Scientist: The target is the Metanogen output domain-containing protein from Coriobacteriaceae.

Target sequence, possibly a single domain: MAQDQHIDLSFWFEGFMDGVSLLDEPQRNRLFRSCARRCLAQGTMAFYGELFERAHGNIDSFFRLVDEVPGVAARIEQPGGAWKLSFMECTCPLHGCGLVNAPELCECSRQSVTLAMHELWPDERFAVELEGSILAGDDACTLGITRH

Starting binder: GDEDEEEEDRDRRRLLRRLRRRLEALGLSEDDVEYLYDGFDLQVYISGDPDRHLRAQEKRGASPDVIEVVREMIAEYRAEKARR

All structures and binding effects discussed here are computed predictions, not measurements.

The first trial pairs L42A with I46F in the binder's second helix. L42 rests against target L115, and I46 against target R37. What happens?

Colleague: The pair is predicted to impair binding, so the starting design remains the template, the running best on which each trial builds. The variant has no reliable placement on the target. Shrinking one hydrophobic side chain while enlarging another may spoil the fit, but their effects can't be separated.

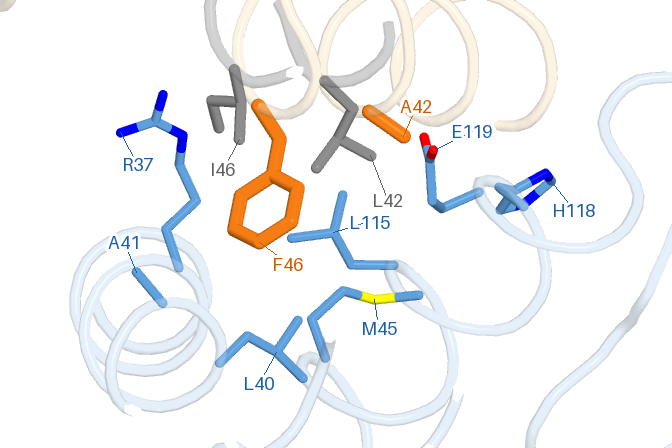
Binder mutations L42A and I46F near target L115 and R37, with old side chains gray, new ones orange and target residues blue. Throughout, dashed lines are the polar contacts of just the one model drawn; only those that persist from model to model count as bonds in the text.

Scientist: What about D32G with K59P? Binder D32, in helix 2, forms a salt bridge with target R125, while K59, in helix 3, lies against target D123 and pairs with its charge.

Colleague: That ranks far worse, with no dependable bound structure. Both charges disappear, and glycine and proline each tend to destabilize helices, so the cost could come from lost attraction, a disturbed fold or both.

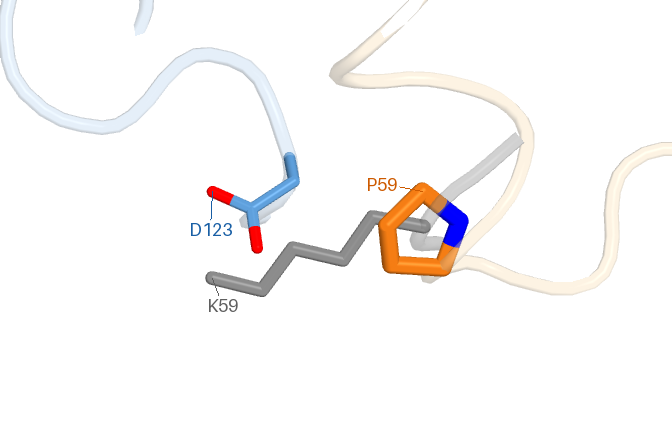
Binder K59P beside target D123, with the variant overlaid on the template's pose.

Scientist: Next come Y35Q and S47K in helix 2. Binder Y35 contacts target H118 and R125 and hydrogen-bonds to the backbone of P122 and E124. Binder S47 hydrogen-bonds to target E119.

Colleague: The variant is predicted to bind much more weakly, and its contacts are uncertain. Glutamine probably can't replace the ring's broad packing surface, though the long lysine may also contribute.

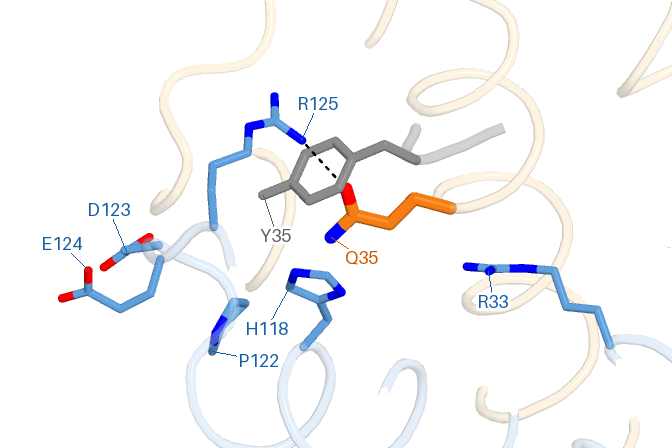
Binder Y35Q among target H118, P122, E124 and R125.

Scientist: And A56P with K59A in helix 3? Binder A56 sits against target P122 and D123, near K59's salt bridge to D123.

Colleague: It ranks far below the template, and no clear docking arrangement emerges. Proline lacks the backbone hydrogen that a helix uses for bonding, and alanine can't form the salt bridge. Either could be responsible.

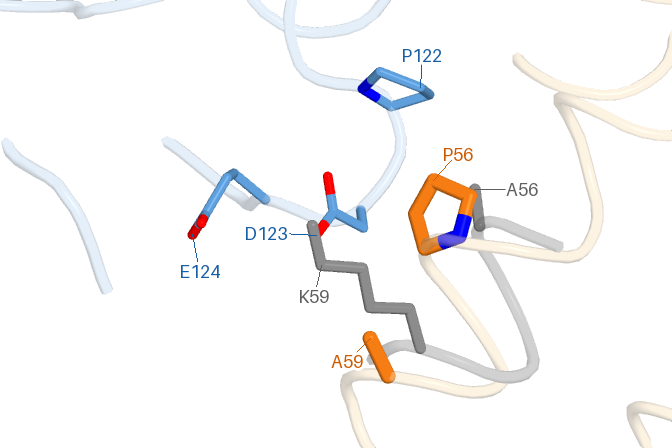
Binder A56P and K59A, superimposed on the template's pose, near target P122, D123 and E124.

Scientist: How does Q43K do alone? This helix 2 glutamine only grazes target H118, E119 and P122.

Colleague: Predicted binding is greatly impaired. Lysine might seem a natural partner for target E119, but the binder can't be placed with confidence, and the glutamine's light contacts don't explain so large a loss.

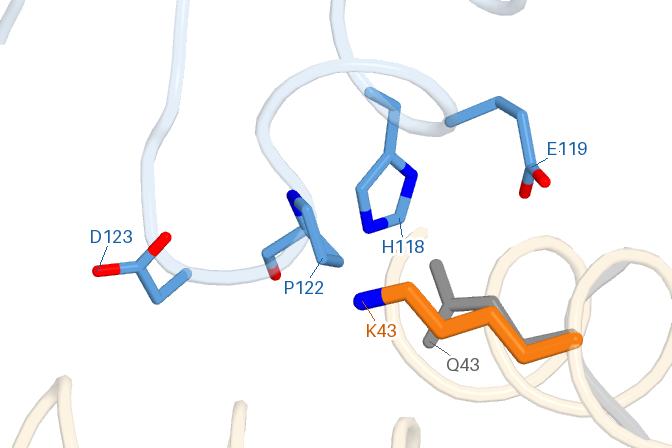
Binder Q43K, laid onto the template's pose, near target H118, E119 and P122.

Scientist: One helical turn earlier, binder G39 just brushes target H118. What does G39L do?

Colleague: It ranks much worse and gives no trustworthy complex. Glycine may let the helix approach the target closely, leaving too little room for leucine. Sparse contact doesn't necessarily mean spare space.

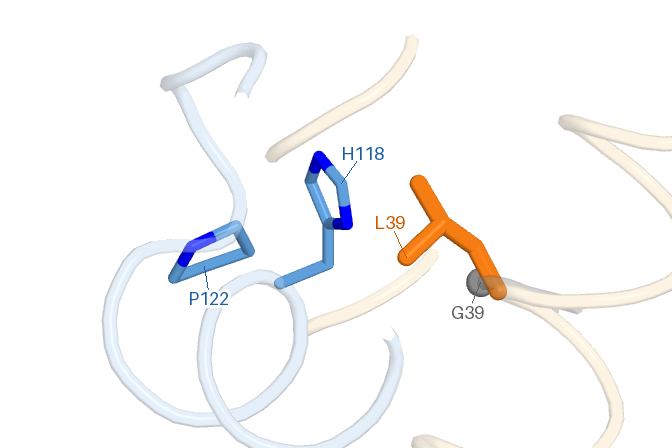
Binder G39L beside target H118 and P122.

Scientist: The next mutation is R12L in helix 1, where the binder's arginine lies close to target R37 and R38.

Colleague: This is predicted to improve binding, and L12 enters the template. Leucine hardly touches target R37, so relief of repulsion between positive charges is the likely benefit. Elsewhere, binder Y45 settles against target R37 and A41, and binder Q43 hydrogen-bonds to target E119. Some contacts go, including binder D38's salt bridge and I46's packing with target R37.

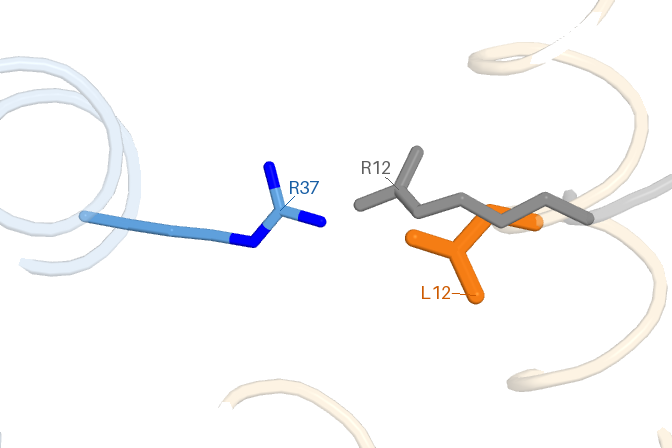
Binder R12L next to target R37.

Scientist: What about Y35F? In this template, the binder's tyrosine lies against target H118 and R125, with hydrogen bonds to H118 and the backbone of P122.

Colleague: Phenylalanine ranks better and is carried forward. It keeps the packing against target H118 and R125 without those hydrogen bonds. The ring seems to be what matters, which also fits the earlier glutamine variant. The hydroxyl may not have repaid the cost of leaving water.

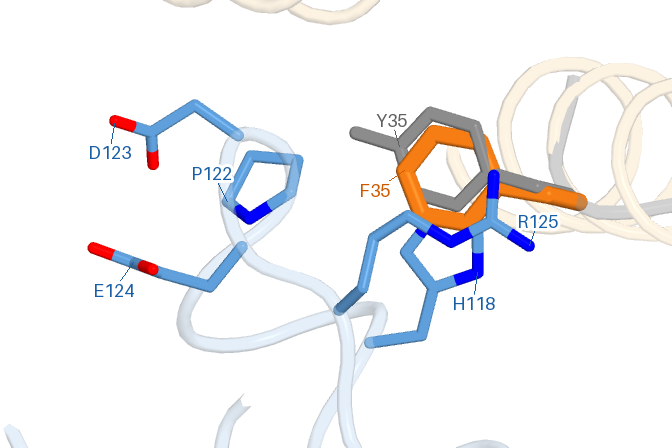
Binder Y35F with target H118, P122 and R125.

Scientist: Then Y37E and D38S, both in helix 2. Binder Y37 has no persistent target contact, while D38 touches target L115 and forms a salt bridge with R33.

Colleague: This design is predicted to bind more tightly, so both mutations join the template. Binder E37 takes over the packing and salt bridge with target R33, and S38 hydrogen-bonds to target H118. Moving the acid may preserve the charge pairing while putting a smaller, neutral residue near hydrophobic L115, but neither mutation is tested alone.

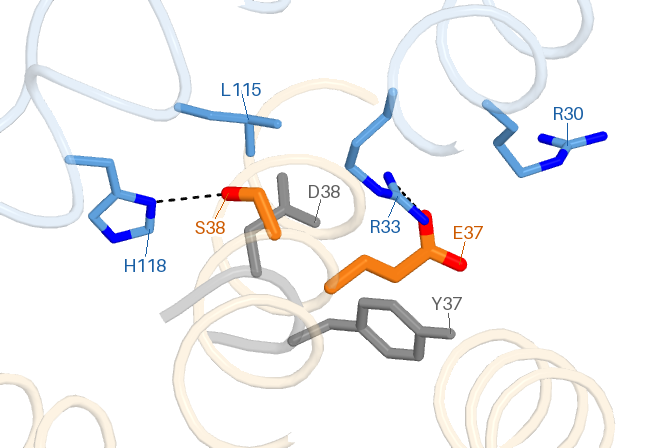
Binder Y37E and D38S near target R33, L115 and H118.

Scientist: Now L15M, F40L and H53Y, one in each helix. Binder L15 and F40 make no lasting contact with the target. H53 rests on target H118 and P122 and hydrogen-bonds to E119.

Colleague: Together they rank far worse. None of the new residues steadily engages the target, and binder S38 loses its hydrogen bond to target H118. Losing the histidine's contacts is a plausible cause, although the other mutations could disturb the binder's own packing.

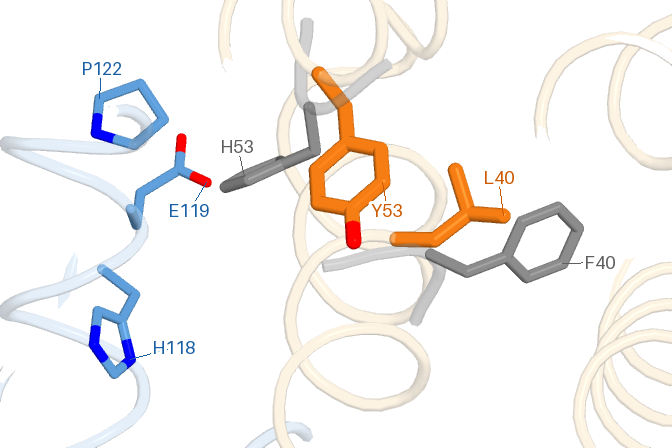
Binder H53Y and F40L with target H118, E119 and P122.

Scientist: How about R13E, L42A and A56G? Binder R13, in helix 1, has no regular target partner. L42 contacts target L115, H118 and E119, and A56 meets target P122 and D123.

Colleague: The combination is predicted to improve binding and becomes the template. Binder E13 hydrogen-bonds to target S34 and forms a salt bridge with R37. A42 still touches target L115 and E119, while G56 only skims P122 and D123. Binder D41 also gains packing against target R33 and L115. An added acid facing this basic patch plausibly helps, but the credit can't be divided. L42A also appeared in the first trial, so its own effect remains unclear.

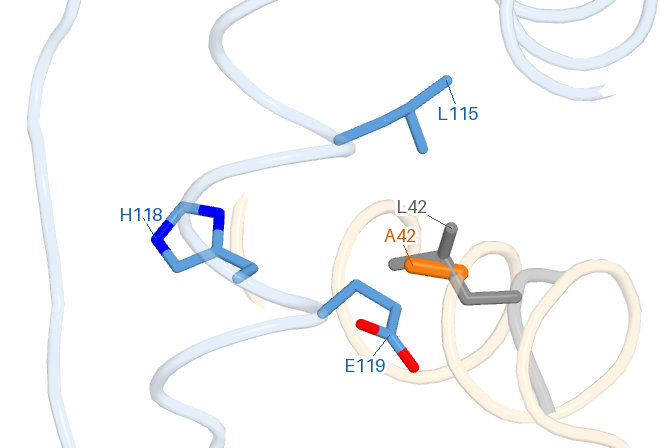
Binder L42A beside target L115, H118 and E119.

Scientist: In helix 1, binder D9 lies against target R38 in a salt bridge. What follows from D9Q?

Colleague: Predicted binding is essentially unchanged, and the template keeps D9. Glutamine still touches target R38 and adds a hydrogen bond to R37, which may offset the lost charge pairing. Other contacts shift too: binder S38 gains a hydrogen bond to target H118, while binder R52 loses its bonds to target E119.

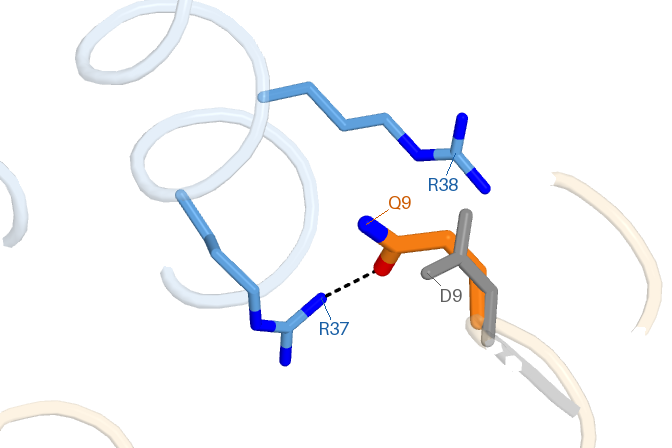
Binder D9Q with target R37 and R38.

Scientist: And D31E in helix 2? Binder D31 has a backbone hydrogen bond with target R125.

Colleague: It ranks about the same, so D31 stays. Glutamate makes only glancing contact with target R125, while binder Q43 gains a hydrogen bond to target E119. The charge is conserved, and these small changes may cancel.

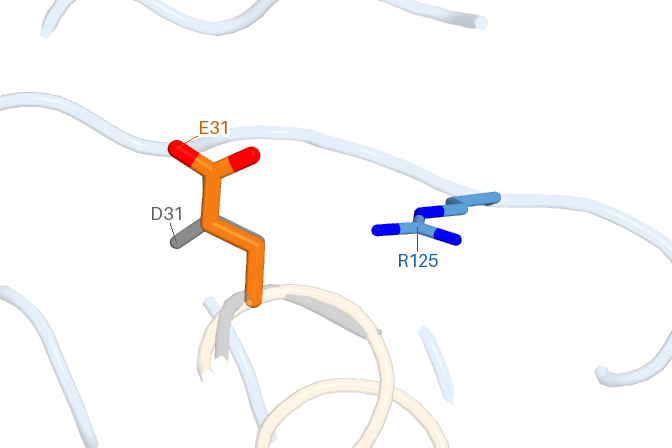
Binder D31E next to target R125.

Scientist: What does A42F do, given that the binder's alanine sits against target L115 and E119?

Colleague: It is predicted to impair binding severely, leaving no convincing bound arrangement. Both alanine and leucine can be accommodated here, so the rigid aromatic ring probably exceeds the available space.

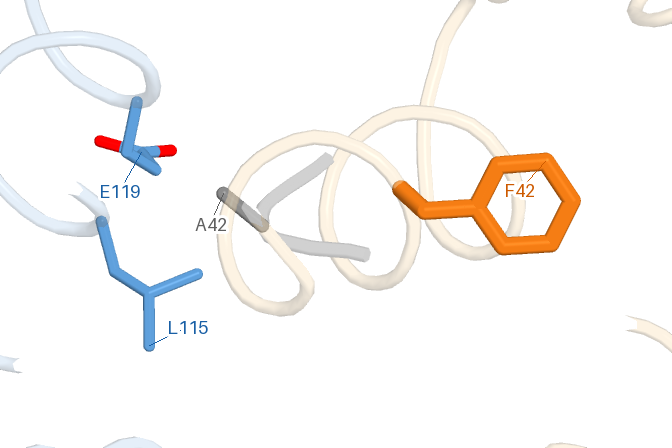
Binder A42F, overlaid on the template's pose, near target L115 and E119.

Scientist: Consider L12W, S38Q and I46H. Binder L12 now rests on target R37, S38 lightly touches target R33, T114, L115 and H118, and I46 contacts target M45 and E119.

Colleague: That set ranks far worse. Binder W12 scarcely reaches target R37, Q38 lies against target R33 and T114, and H46 keeps isoleucine's partners while adding a hydrogen bond to E119. Packing is lost between binder D41 and target L115, and between binder Y45 and target R38. The bulkier residues may shift the helices enough to outweigh the new contacts, though no single culprit is identified.

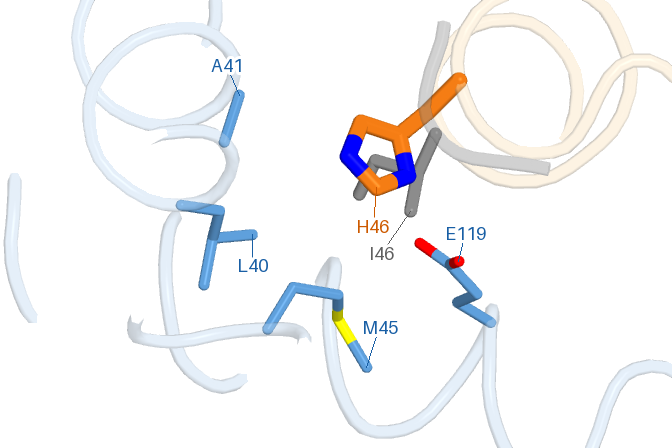
Binder I46H among target L40, A41, M45 and E119.

Scientist: What about D32S, E37D and K59F? Binder D32 and E37 form salt bridges with target R125 and R33, respectively, and K59 leans on target D123.

Colleague: The variant is predicted to bind far more weakly, and its position on the target is unresolved. Serine removes a charge, aspartate shortens an acid's reach, and phenylalanine puts a nonpolar ring beside an acidic residue. Any of these might contribute.

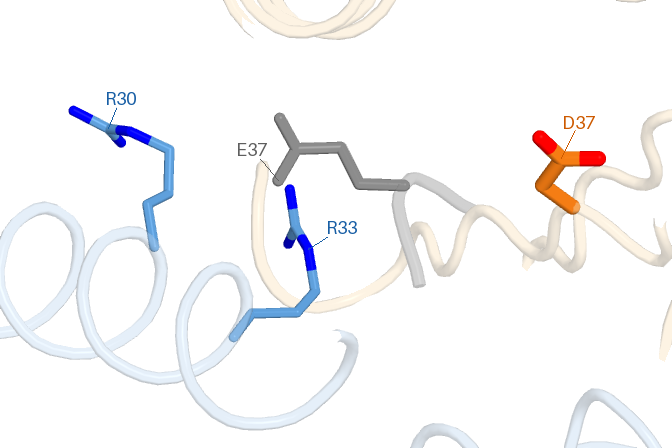
Binder E37D, superimposed on the template's pose, near target R30 and R33.

Scientist: Which design is best overall?

Colleague: The template carrying R12L, R13E, Y35F, Y37E, D38S, L42A and A56G. It ranks far better than the start, and its interface is predicted with confidence.

Final binder: GDEDEEEEDRDLERLLRRLRRRLEALGLSEDDVEFLESGFDAQVYISGDPDRHLRGQEKRGASPDVIEVVREMIAEYRAEKARR

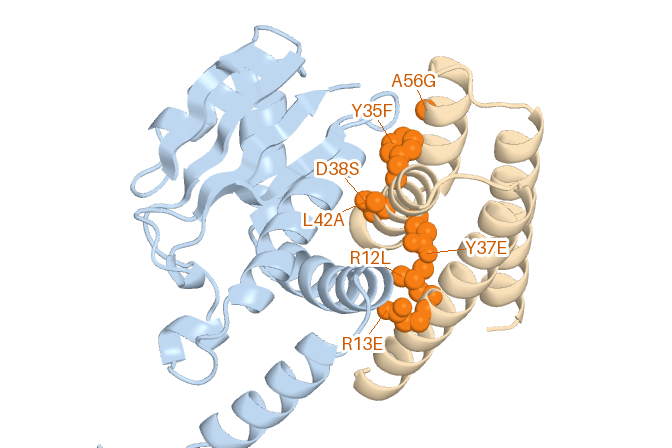
The final complex, with the target pale blue, the binder pale orange and side chains that differ from the start as orange spheres.

Scientist: So what does this target want from a binder?

Colleague: The predictions favor acids facing its arginines. Binder D9 pairs with target R38, E13 with R37, E37 with R33, D41 with R33 and R37, and D32 with R125. Not every bridge is essential, since glutamine serves about as well at binder position 9. At position 12, beside the basic patch, leucine is preferred to arginine.

They also favor an aromatic ring at binder position 35 against target H118 and R125, with phenylalanine ahead of tyrosine. Along helix 2, compact residues at 38, 39 and 42 appear to suit the surface around target L115 and H118, while binder Y45 and I46 supply packing. Binder Q43 and R52 provide polar bonds to target E119, and binder K59 lies against target D123.

The clearest things to avoid in the binder are leucine at 39, phenylalanine at 42 and lysine at 43, each predicted to weaken binding greatly on its own. Prolines in helix 3 and replacements for D32, H53 or K59 also look unfavorable, though that evidence comes only from combined mutations.